Target, the RRM domain of human probable RNA-binding protein 19: SRLIVKNLPNGMKEERFRQLFAAFGTLTDCSLKFTKDGKFRKFGFIGFKSEEEAQKAQKHFNKSFIDTSRITVEFCKS

Starting antibody Fv: VH: EVQLQESGPGLAKPSQTLSLTCSVTGSSVTSSLWNWIRKFPGNKLEYMGYIDDEGDTDYNPSLKSQISITRDTSKNHYYLQLNSVTTEDTATYYCARLQGVGSPKGVWGTGTTVTVSS VL: DIVLTQSPASLPVSLGQRATISCRASKSSSEDVGGVVHWYQQKPGQPPKPLIYLNKYLASGVPARFSGSGSGTDFTLNIHPVEEEDAATYYCQHEYANTFTFGGGTKLEIK

A model of the two together, with the target as the first chain:
Amino acid sequence: SRLIVKNLPNGMKEERFRQLFAAFGTLTDCSLKFTKDGKFRKFGFIGFKSEEEAQKAQKHFNKSFIDTSRITVEFCKS
Amino acid sequence: EVQLQESGPGLAKPSQTLSLTCSVTGSSVTSSLWNWIRKFPGNKLEYMGYIDDEGDTDYNPSLKSQISITRDTSKNHYYLQLNSVTTEDTATYYCARLQGVGSPKGVWGTGTTVTVSS
Amino acid sequence: DIVLTQSPASLPVSLGQRATISCRASKSSSEDVGGVVHWYQQKPGQPPKPLIYLNKYLASGVPARFSGSGSGTDFTLNIHPVEEEDAATYYCQHEYANTFTFGGGTKLEIK
């Protein structure tokens, strides 16, 4: 029930990232990934409490736009 | 800062093809989903379809046999074509960038009214 | 394929009172109804104006007397207190996987 979200726009804030995905269920994980020097790597992770929530979110967000960026959403391997 | 403006004939006759233009400023037609929506007399809204950043389209199934959405990237326009119209296609037509996930605001044109009558 | 049922169709309300508009999403052939709802206000001669996005967040410039709630299949727009300028038609719009559907609209009238 954990998703990787790629090609996020520069300037994405964790609170905004959380708000977007929380519309689809209860989050157990929400993190954006940066280099050790603080540069945004333009991807992050979302965990949902249930597999059904994760499936709906993945279907909704994959290949959709945040700002002018078309993002991708994939399931993480467990 | 993004603005959309529809233009079209105002009046059409049954069985004709209706052609509308959306002029886009402040953003590229290759950067988002670009939509057509219409509002019927009686204030019902109907989603018609979109053209995406790659030029691919998706249409409301009820309109699939009549509708075509295209674009001209050099003019930064996109278009609606609706074949074989009837009086039931009388509506105000809007072009819009509807928000996909993550944008808090839709941007709509002002609308152009098309009356279909003999 | 998504049916979005908005009620009531007409809503007379007194100034200062609460207006409540509901929006329900269902599929005619599928059990899986996901997605989110956005709310719009439209006054005569104007395009629809965003009010609420992602079920519950206020769009920019929208006063706090507007609120949204709900998830899954049932969604609500609430206006309290109702003011004169709120006379308008309100629409819910469902979005799931780049599929967009509008509700039938609710005409709010100040009585």

The site spans helices, strands and a loop. It offers hydrophobic side chains (Leu20, Phe24, Phe61, Phe65, Ile66) alongside polar and charged ones (Arg16, Lys56, Lys59, His60, Asp67, Arg70). Antibody residues carry H: or L: for the heavy or light chain, and target residues have no prefix. Numbering is sequential along each chain. All structures and outcomes here are computed predictions, not laboratory measurements.

## Mutant 1

What does H:S32L + H:G100K + L:A97V do to the starting design? H:Ser32 grazes Phe65, H:Gly100 has no steady contact, and L:Ala97 rests against Lys59 while its backbone hydrogen-bonds to His60.

Result: The modelled interaction gets stronger, and all three swaps are kept. H:Leu32 packs against Phe65, H:Lys100 just reaches Ser64, and L:Val97 preserves the alanine's contacts. L:Glu95 gains a hydrogen bond to His60. Covering the Phe65 ring with leucine plausibly helps, though no swap is tested alone.

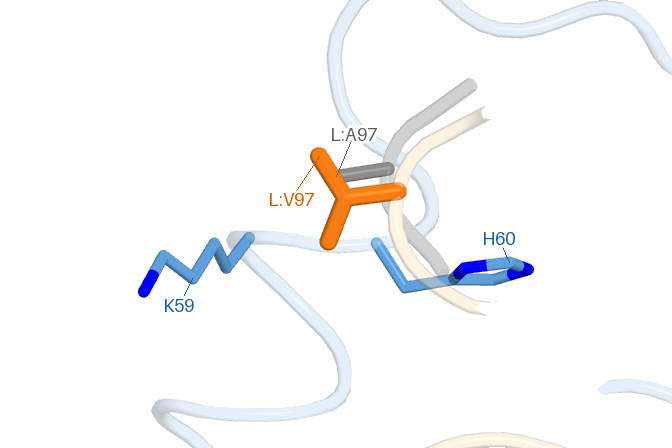
L:A97V beside Lys59 and His60, with the old side chain gray, the new one orange and target residues blue. In every panel, a dashed line is a polar contact in that particular model; the text goes by what most predictions agree on, which may be fewer bonds.

## Mutant 2

H:Glu54 lightly touches Arg70, as L:Asn55 does Ala23. How does H:E54H + L:N55K fare?

Result: It ranks far worse than the best design so far. Both new residues remain marginal contacts, and L:Asp32 stops packing against Lys56. These small changes hardly explain the drop, although a more positive binder may suit this largely basic site poorly.

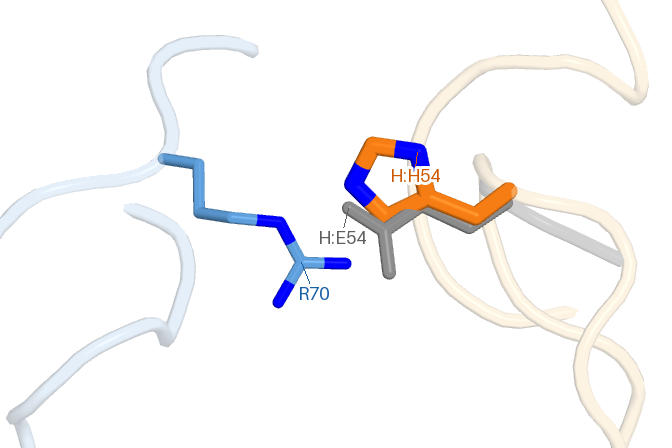
H:E54H near Arg70.

## Mutant 3

What follows from H:L32M + L:Y57L + L:V97K? H:Leu32 lies against Phe65 and L:Tyr57 against Gln19, while L:Val97 contacts Lys59 and bonds to His60 through its backbone.

Result: The combination is predicted to be strongly deleterious. No reliable pose emerges, so the new contacts are unknown. Repulsion between L:Lys97 and Lys59 is one possible cause.

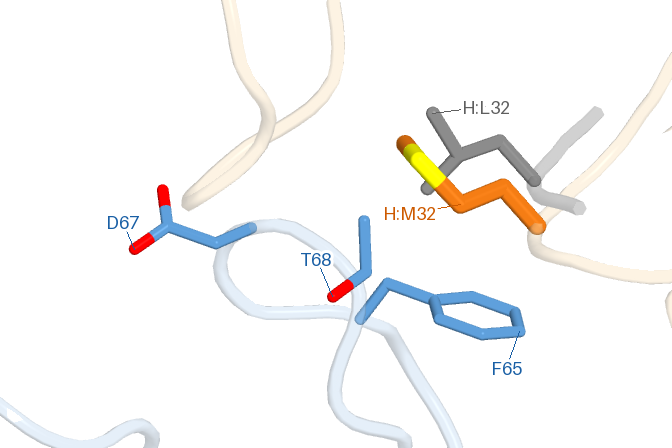
H:L32M with Phe65, Asp67 and Thr68.

## Mutant 4

H:Ser31 brushes Thr68, and L:Tyr96 sits against Phe24 and His60. What happens with H:S31R + L:Y96K?

Result: Predicted affinity decreases sharply. H:Arg31 still only brushes Thr68, while L:Lys96 loses Phe24 and scarcely reaches His60. The hydrogen bond from L:Glu95 to His60 also goes. A flexible, charged chain is probably a poor substitute for a ring that lies against two other rings.

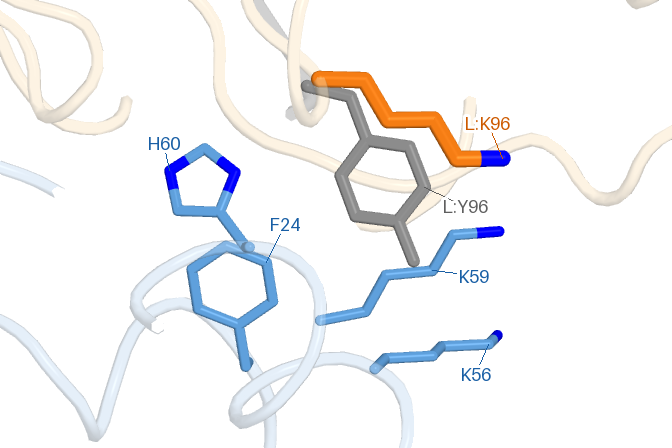
L:Y96K among Phe24, Lys56, Lys59 and His60.

## Mutant 5

How does H:E54D + H:P104L compare? H:Glu54 makes only glancing contact with Arg70, and H:Pro104 with Asp67.

Result: This mutant ranks worse. H:Asp54 has no steady contact, and H:Leu104 packs against Asp67. The backbone hydrogen bond between H:Gly102 and Asp67 disappears, as does the L:Glu95 bond to His60. Proline may help shape CDR-H3, and leucine offers a carboxylate little in return.

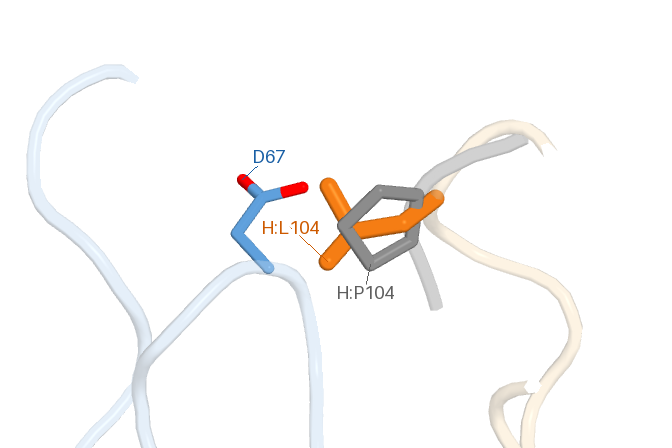
H:P104L next to Asp67.

## Mutant 6

H:Glu54 skims Arg70, and H:Gly102 shares a backbone hydrogen bond with Asp67. What is the effect of H:E54L + H:G102Y?

Result: The modelled interaction gets weaker. H:Leu54 stays peripheral. H:Tyr102 packs against Leu20 and its backbone bonds to Arg16 instead of Asp67, while L:Glu95 loses its bond to His60. The loop may prefer a conformation that glycine adopts more easily than a bulky residue.

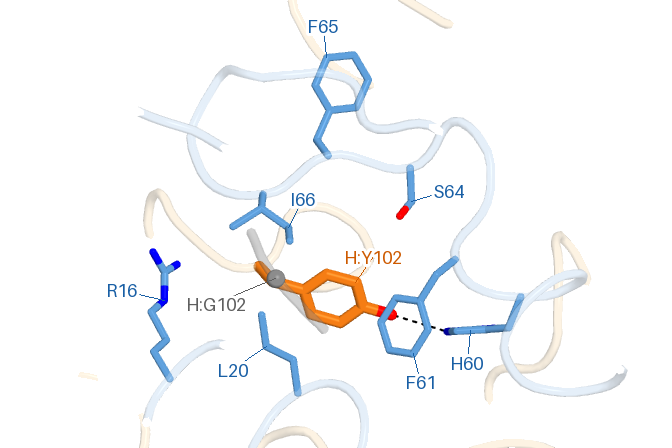
H:G102Y with surrounding target residues, including Arg16, Leu20 and Phe61.

## Mutant 7

What comes of H:L32D + H:K105F + L:D32S? H:Leu32 covers Phe65, H:Lys105 has no lasting contact, and L:Asp32 packs against Lys56 and forms a salt bridge with it.

Result: Predicted affinity decreases greatly. The pose shifts, and none of the three new residues holds a steady contact. Removing a hydrophobic contact from one chain and a salt bridge from the other probably loosens both sides of the interface.

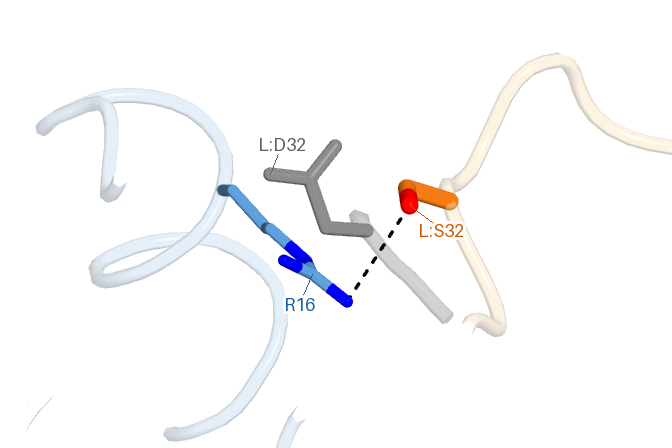
L:D32S, with the old binder laid onto the new pose and Arg16 drawn.

## Mutant 8

L:Asp32 pairs with Lys56, and L:Glu95 both packs against His60 and hydrogen-bonds to it. Where does L:D32S + L:E95F rank?

Result: It ranks far worse than the best design so far. L:Ser32 only grazes Glu52 and Lys56, L:Phe95 hardly meets His60, and L:Val97 loses its backbone bond to His60. New packing by L:Val36 and L:Tyr96 apparently cannot make up for the missing polar contacts.

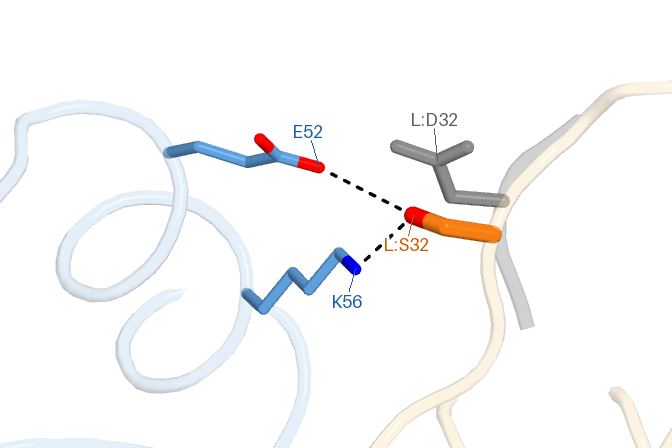
L:D32S beside Glu52 and Lys56.

## Mutant 9

How does the design respond to H:G102K + H:S103Y + L:V97Y? H:Gly102 bonds to the Asp67 backbone, H:Ser103 brushes Phe65, and L:Val97 contacts Lys59 and His60.

Result: The modelled interaction gets much weaker. L:Tyr97 keeps the valine's contacts, but H:Lys102 merely skims Arg16 and Leu20, and H:Tyr103 does the same at Phe65 and Asp67. The larger CDR-H3 side chains seem to find no snug fit, and lysine near Arg16 may add repulsion.

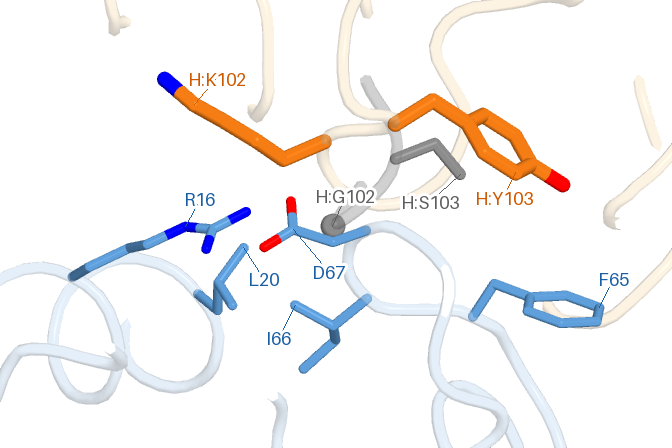
H:G102K + H:S103Y with Arg16, Leu20, Phe65, Ile66 and Asp67.

## Mutant 10

H:Leu32 rests on Phe65, H:Val101 rests on Phe61, and H:Pro104 just reaches Asp67. What does H:L32N + H:V101T + H:P104E change?

Result: The set is predicted to be deleterious. H:Asn32 retains Phe65 and bonds to the Asp67 backbone, H:Thr101 packs against Leu20 and Ile66 instead of Phe61, and H:Glu104 grazes Arg16. H:Gly102 loses its bond to Asp67. Giving up the leucine or the proline may outweigh the gains, but the contacts single out no cause.

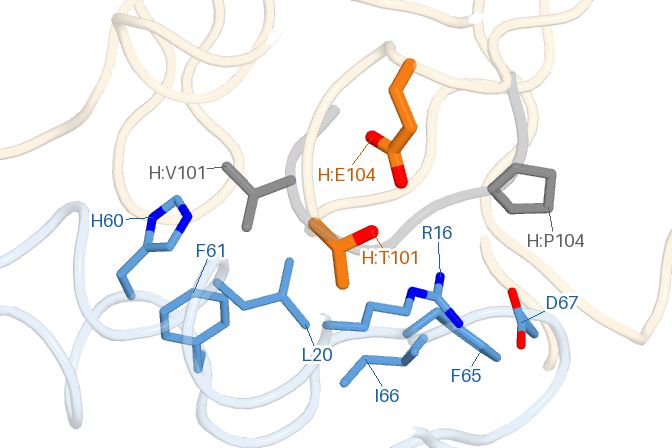
H:V101T + H:P104E with target residues including Arg16, Leu20, Phe61 and Ile66.

## Mutant 11

What about H:S31N + H:G102Y? H:Ser31 lightly touches Thr68, and H:Gly102 makes its backbone bond with Asp67.

Result: Predicted affinity decreases. H:Asn31 has no steady contact, and H:Tyr102 only brushes Arg16, Leu20 and Phe65. L:Glu95 again loses its bond to His60. Tyrosine has now ranked worse with two different partner swaps, which suggests that this position prefers glycine.

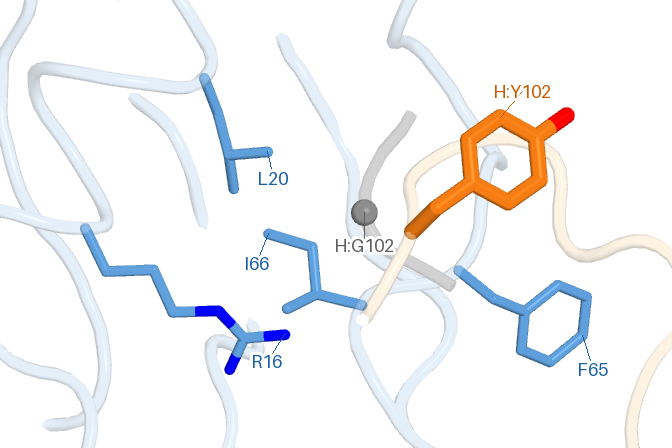
H:G102Y near Arg16, Leu20, Phe65 and Ile66.

## Mutant 12

H:Leu32 lies against Phe65, H:Pro104 skims Asp67, and L:Tyr57 leans on Gln19. How does H:L32V + H:P104L + L:Y57N turn out?

Result: The mutant ranks worse. H:Val32 keeps Phe65 and H:Leu104 packs against Asp67, but L:Asn57 scarcely reaches Gln19. Although H:Ser103 gains a bond to Asp67, the L:Asp32 salt bridge and the H:Gly102 and L:Glu95 hydrogen bonds are lost. As in mutants 5 and 10, replacing H:Pro104 may contribute.

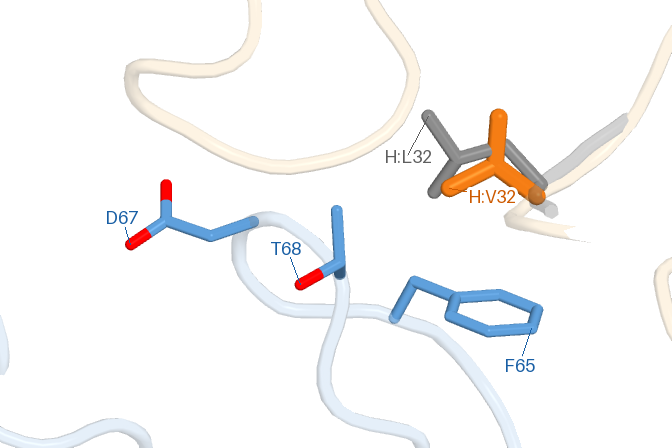
H:L32V with Phe65, Asp67 and Thr68.

## Mutant 13

What does H:V101T + L:T99S do? H:Val101 sits against Phe61, while L:Thr99 has no steady contact with the target.

Result: Predicted affinity increases, and this replaces mutant 1 as the best design so far. H:Thr101 keeps Phe61, adds Leu20 and hydrogen-bonds to the Phe65 backbone, while L:Ser99 makes no lasting contact. H:Lys100 now packs against His60 and Ser64, and H:Ser103 bonds to Arg16. The H:Gly102 and L:Glu95 hydrogen bonds go, so neither appears essential.

Threonine has roughly valine's shape and adds a hydroxyl, which plausibly suits a hydrophobic patch edged by exposed backbone. The same swap appears in mutant 10 without the Phe65 bond, so any benefit seems to depend on context.

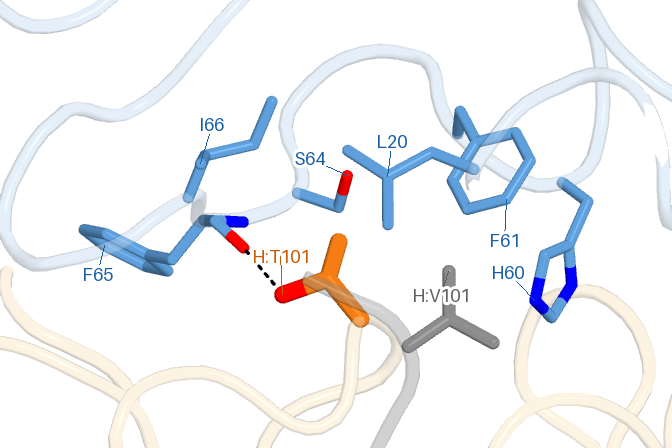
H:V101T among Leu20, His60, Phe61, Ser64, Phe65 and Ile66.

## Mutant 14

H:Asp53 touches Phe65 and forms a salt bridge with Arg70, L:Asp32 pairs with Lys56 close to the like-charged Glu52, and L:Val36 rests on Phe24. How does H:D53N + L:D32S + L:V36I fare?

Result: The modelled interaction gets weaker. H:Asn53 keeps Phe65 and hydrogen-bonds to Arg70, L:Ser32 bonds to Glu52 and Lys56, and L:Ile36 covers Ala23 as well as Phe24. H:Ser103 loses its bonds to Arg16 and Asp67. Neutral hydrogen bonds may be a poor exchange for the salt bridges.

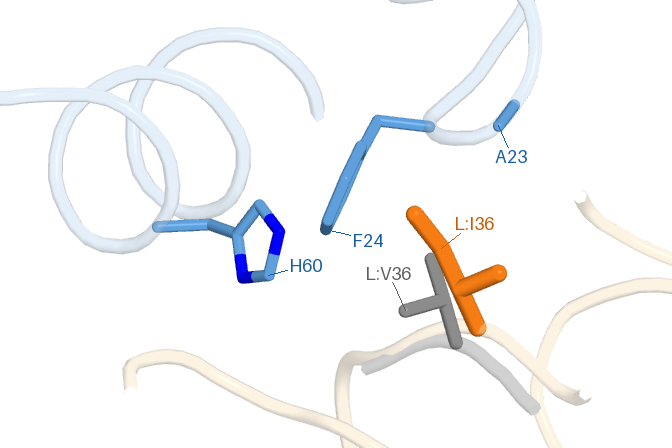
L:V36I beside Ala23, Phe24 and His60.

## Mutant 15

What is the effect of L:Y57L + L:A59Q? L:Tyr57 lies against Gln19 and hydrogen-bonds to its backbone, and L:Ala59 has no steady contact.

Result: The pair is predicted to be beneficial and is kept. L:Leu57 still packs against Gln19, without the hydrogen bond, and L:Gln59 makes no lasting contact. L:Leu54 gains contact with Ala23 and L:Asn55 bonds to the Ala23 backbone, while H:Thr101 loses Leu20. The smaller leucine may let CDR-L2 settle against the helix while keeping packing that asparagine loses in mutant 12. This is tentative, since L:Y57L is never isolated and also occurs in mutant 3.

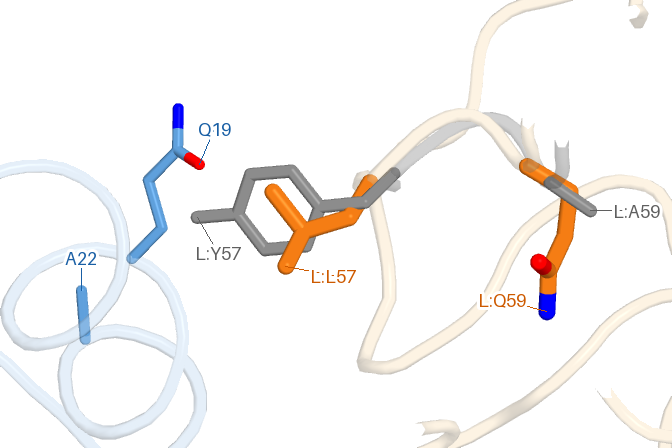
L:Y57L + L:A59Q with Gln19 and Ala22.

## The final design

Mutant 15 is the best overall and ranks far better than the start. It carries H:S32L + H:G100K + H:V101T + L:Y57L + L:A59Q + L:A97V + L:T99S, and its interface is predicted with confidence.

Final sequence: VH: EVQLQESGPGLAKPSQTLSLTCSVTGSSVTSLLWNWIRKFPGNKLEYMGYIDDEGDTDYNPSLKSQISITRDTSKNHYYLQLNSVTTEDTATYYCARLQKTGSPKGVWGTGTTVTVSS VL: DIVLTQSPASLPVSLGQRATISCRASKSSSEDVGGVVHWYQQKPGQPPKPLIYLNKLLQSGVPARFSGSGSGTDFTLNIHPVEEEDAATYYCQHEYVNSFTFGGGTKLEIK

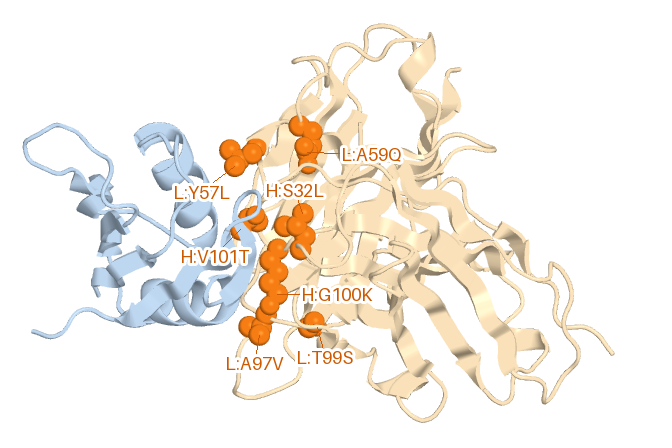
The whole final complex, with the target pale blue, the binder pale orange and side chains that differ from the start as orange spheres.

## What does this target want from a binder?

The predictions favor hydrophobic cover for the target's nonpolar surface: H:Leu32 and H:Leu33 on Phe65, L:Val36 and the L:Tyr96 ring on Phe24, and L:Leu54 on Leu20, Ala23 and Phe61. Aliphatic L:Leu57 and L:Val97 rest against Gln19 and Lys59, while L:Glu95, L:Tyr96 and H:Lys100 gather around His60.

They also favor acidic residues facing basic ones, most clearly H:Asp52 and H:Asp53 at Arg70. Every mutant that replaces L:Asp32 ranks worse, although its salt bridge to Lys56 is absent from the final model. In CDR-H3 the preference is for compact residues: H:Thr101 to pack and bond to backbone, H:Gly102, H:Ser103 to bond to Arg16 and Asp67, and H:Pro104.

The predictions disfavor bulk at H:Gly102, replacing H:Pro104, neutralizing the interface acids, and lysine in place of L:Asn55, L:Tyr96 or L:Val97. Because every mutant combines swaps, these preferences are inferred patterns rather than isolated effects.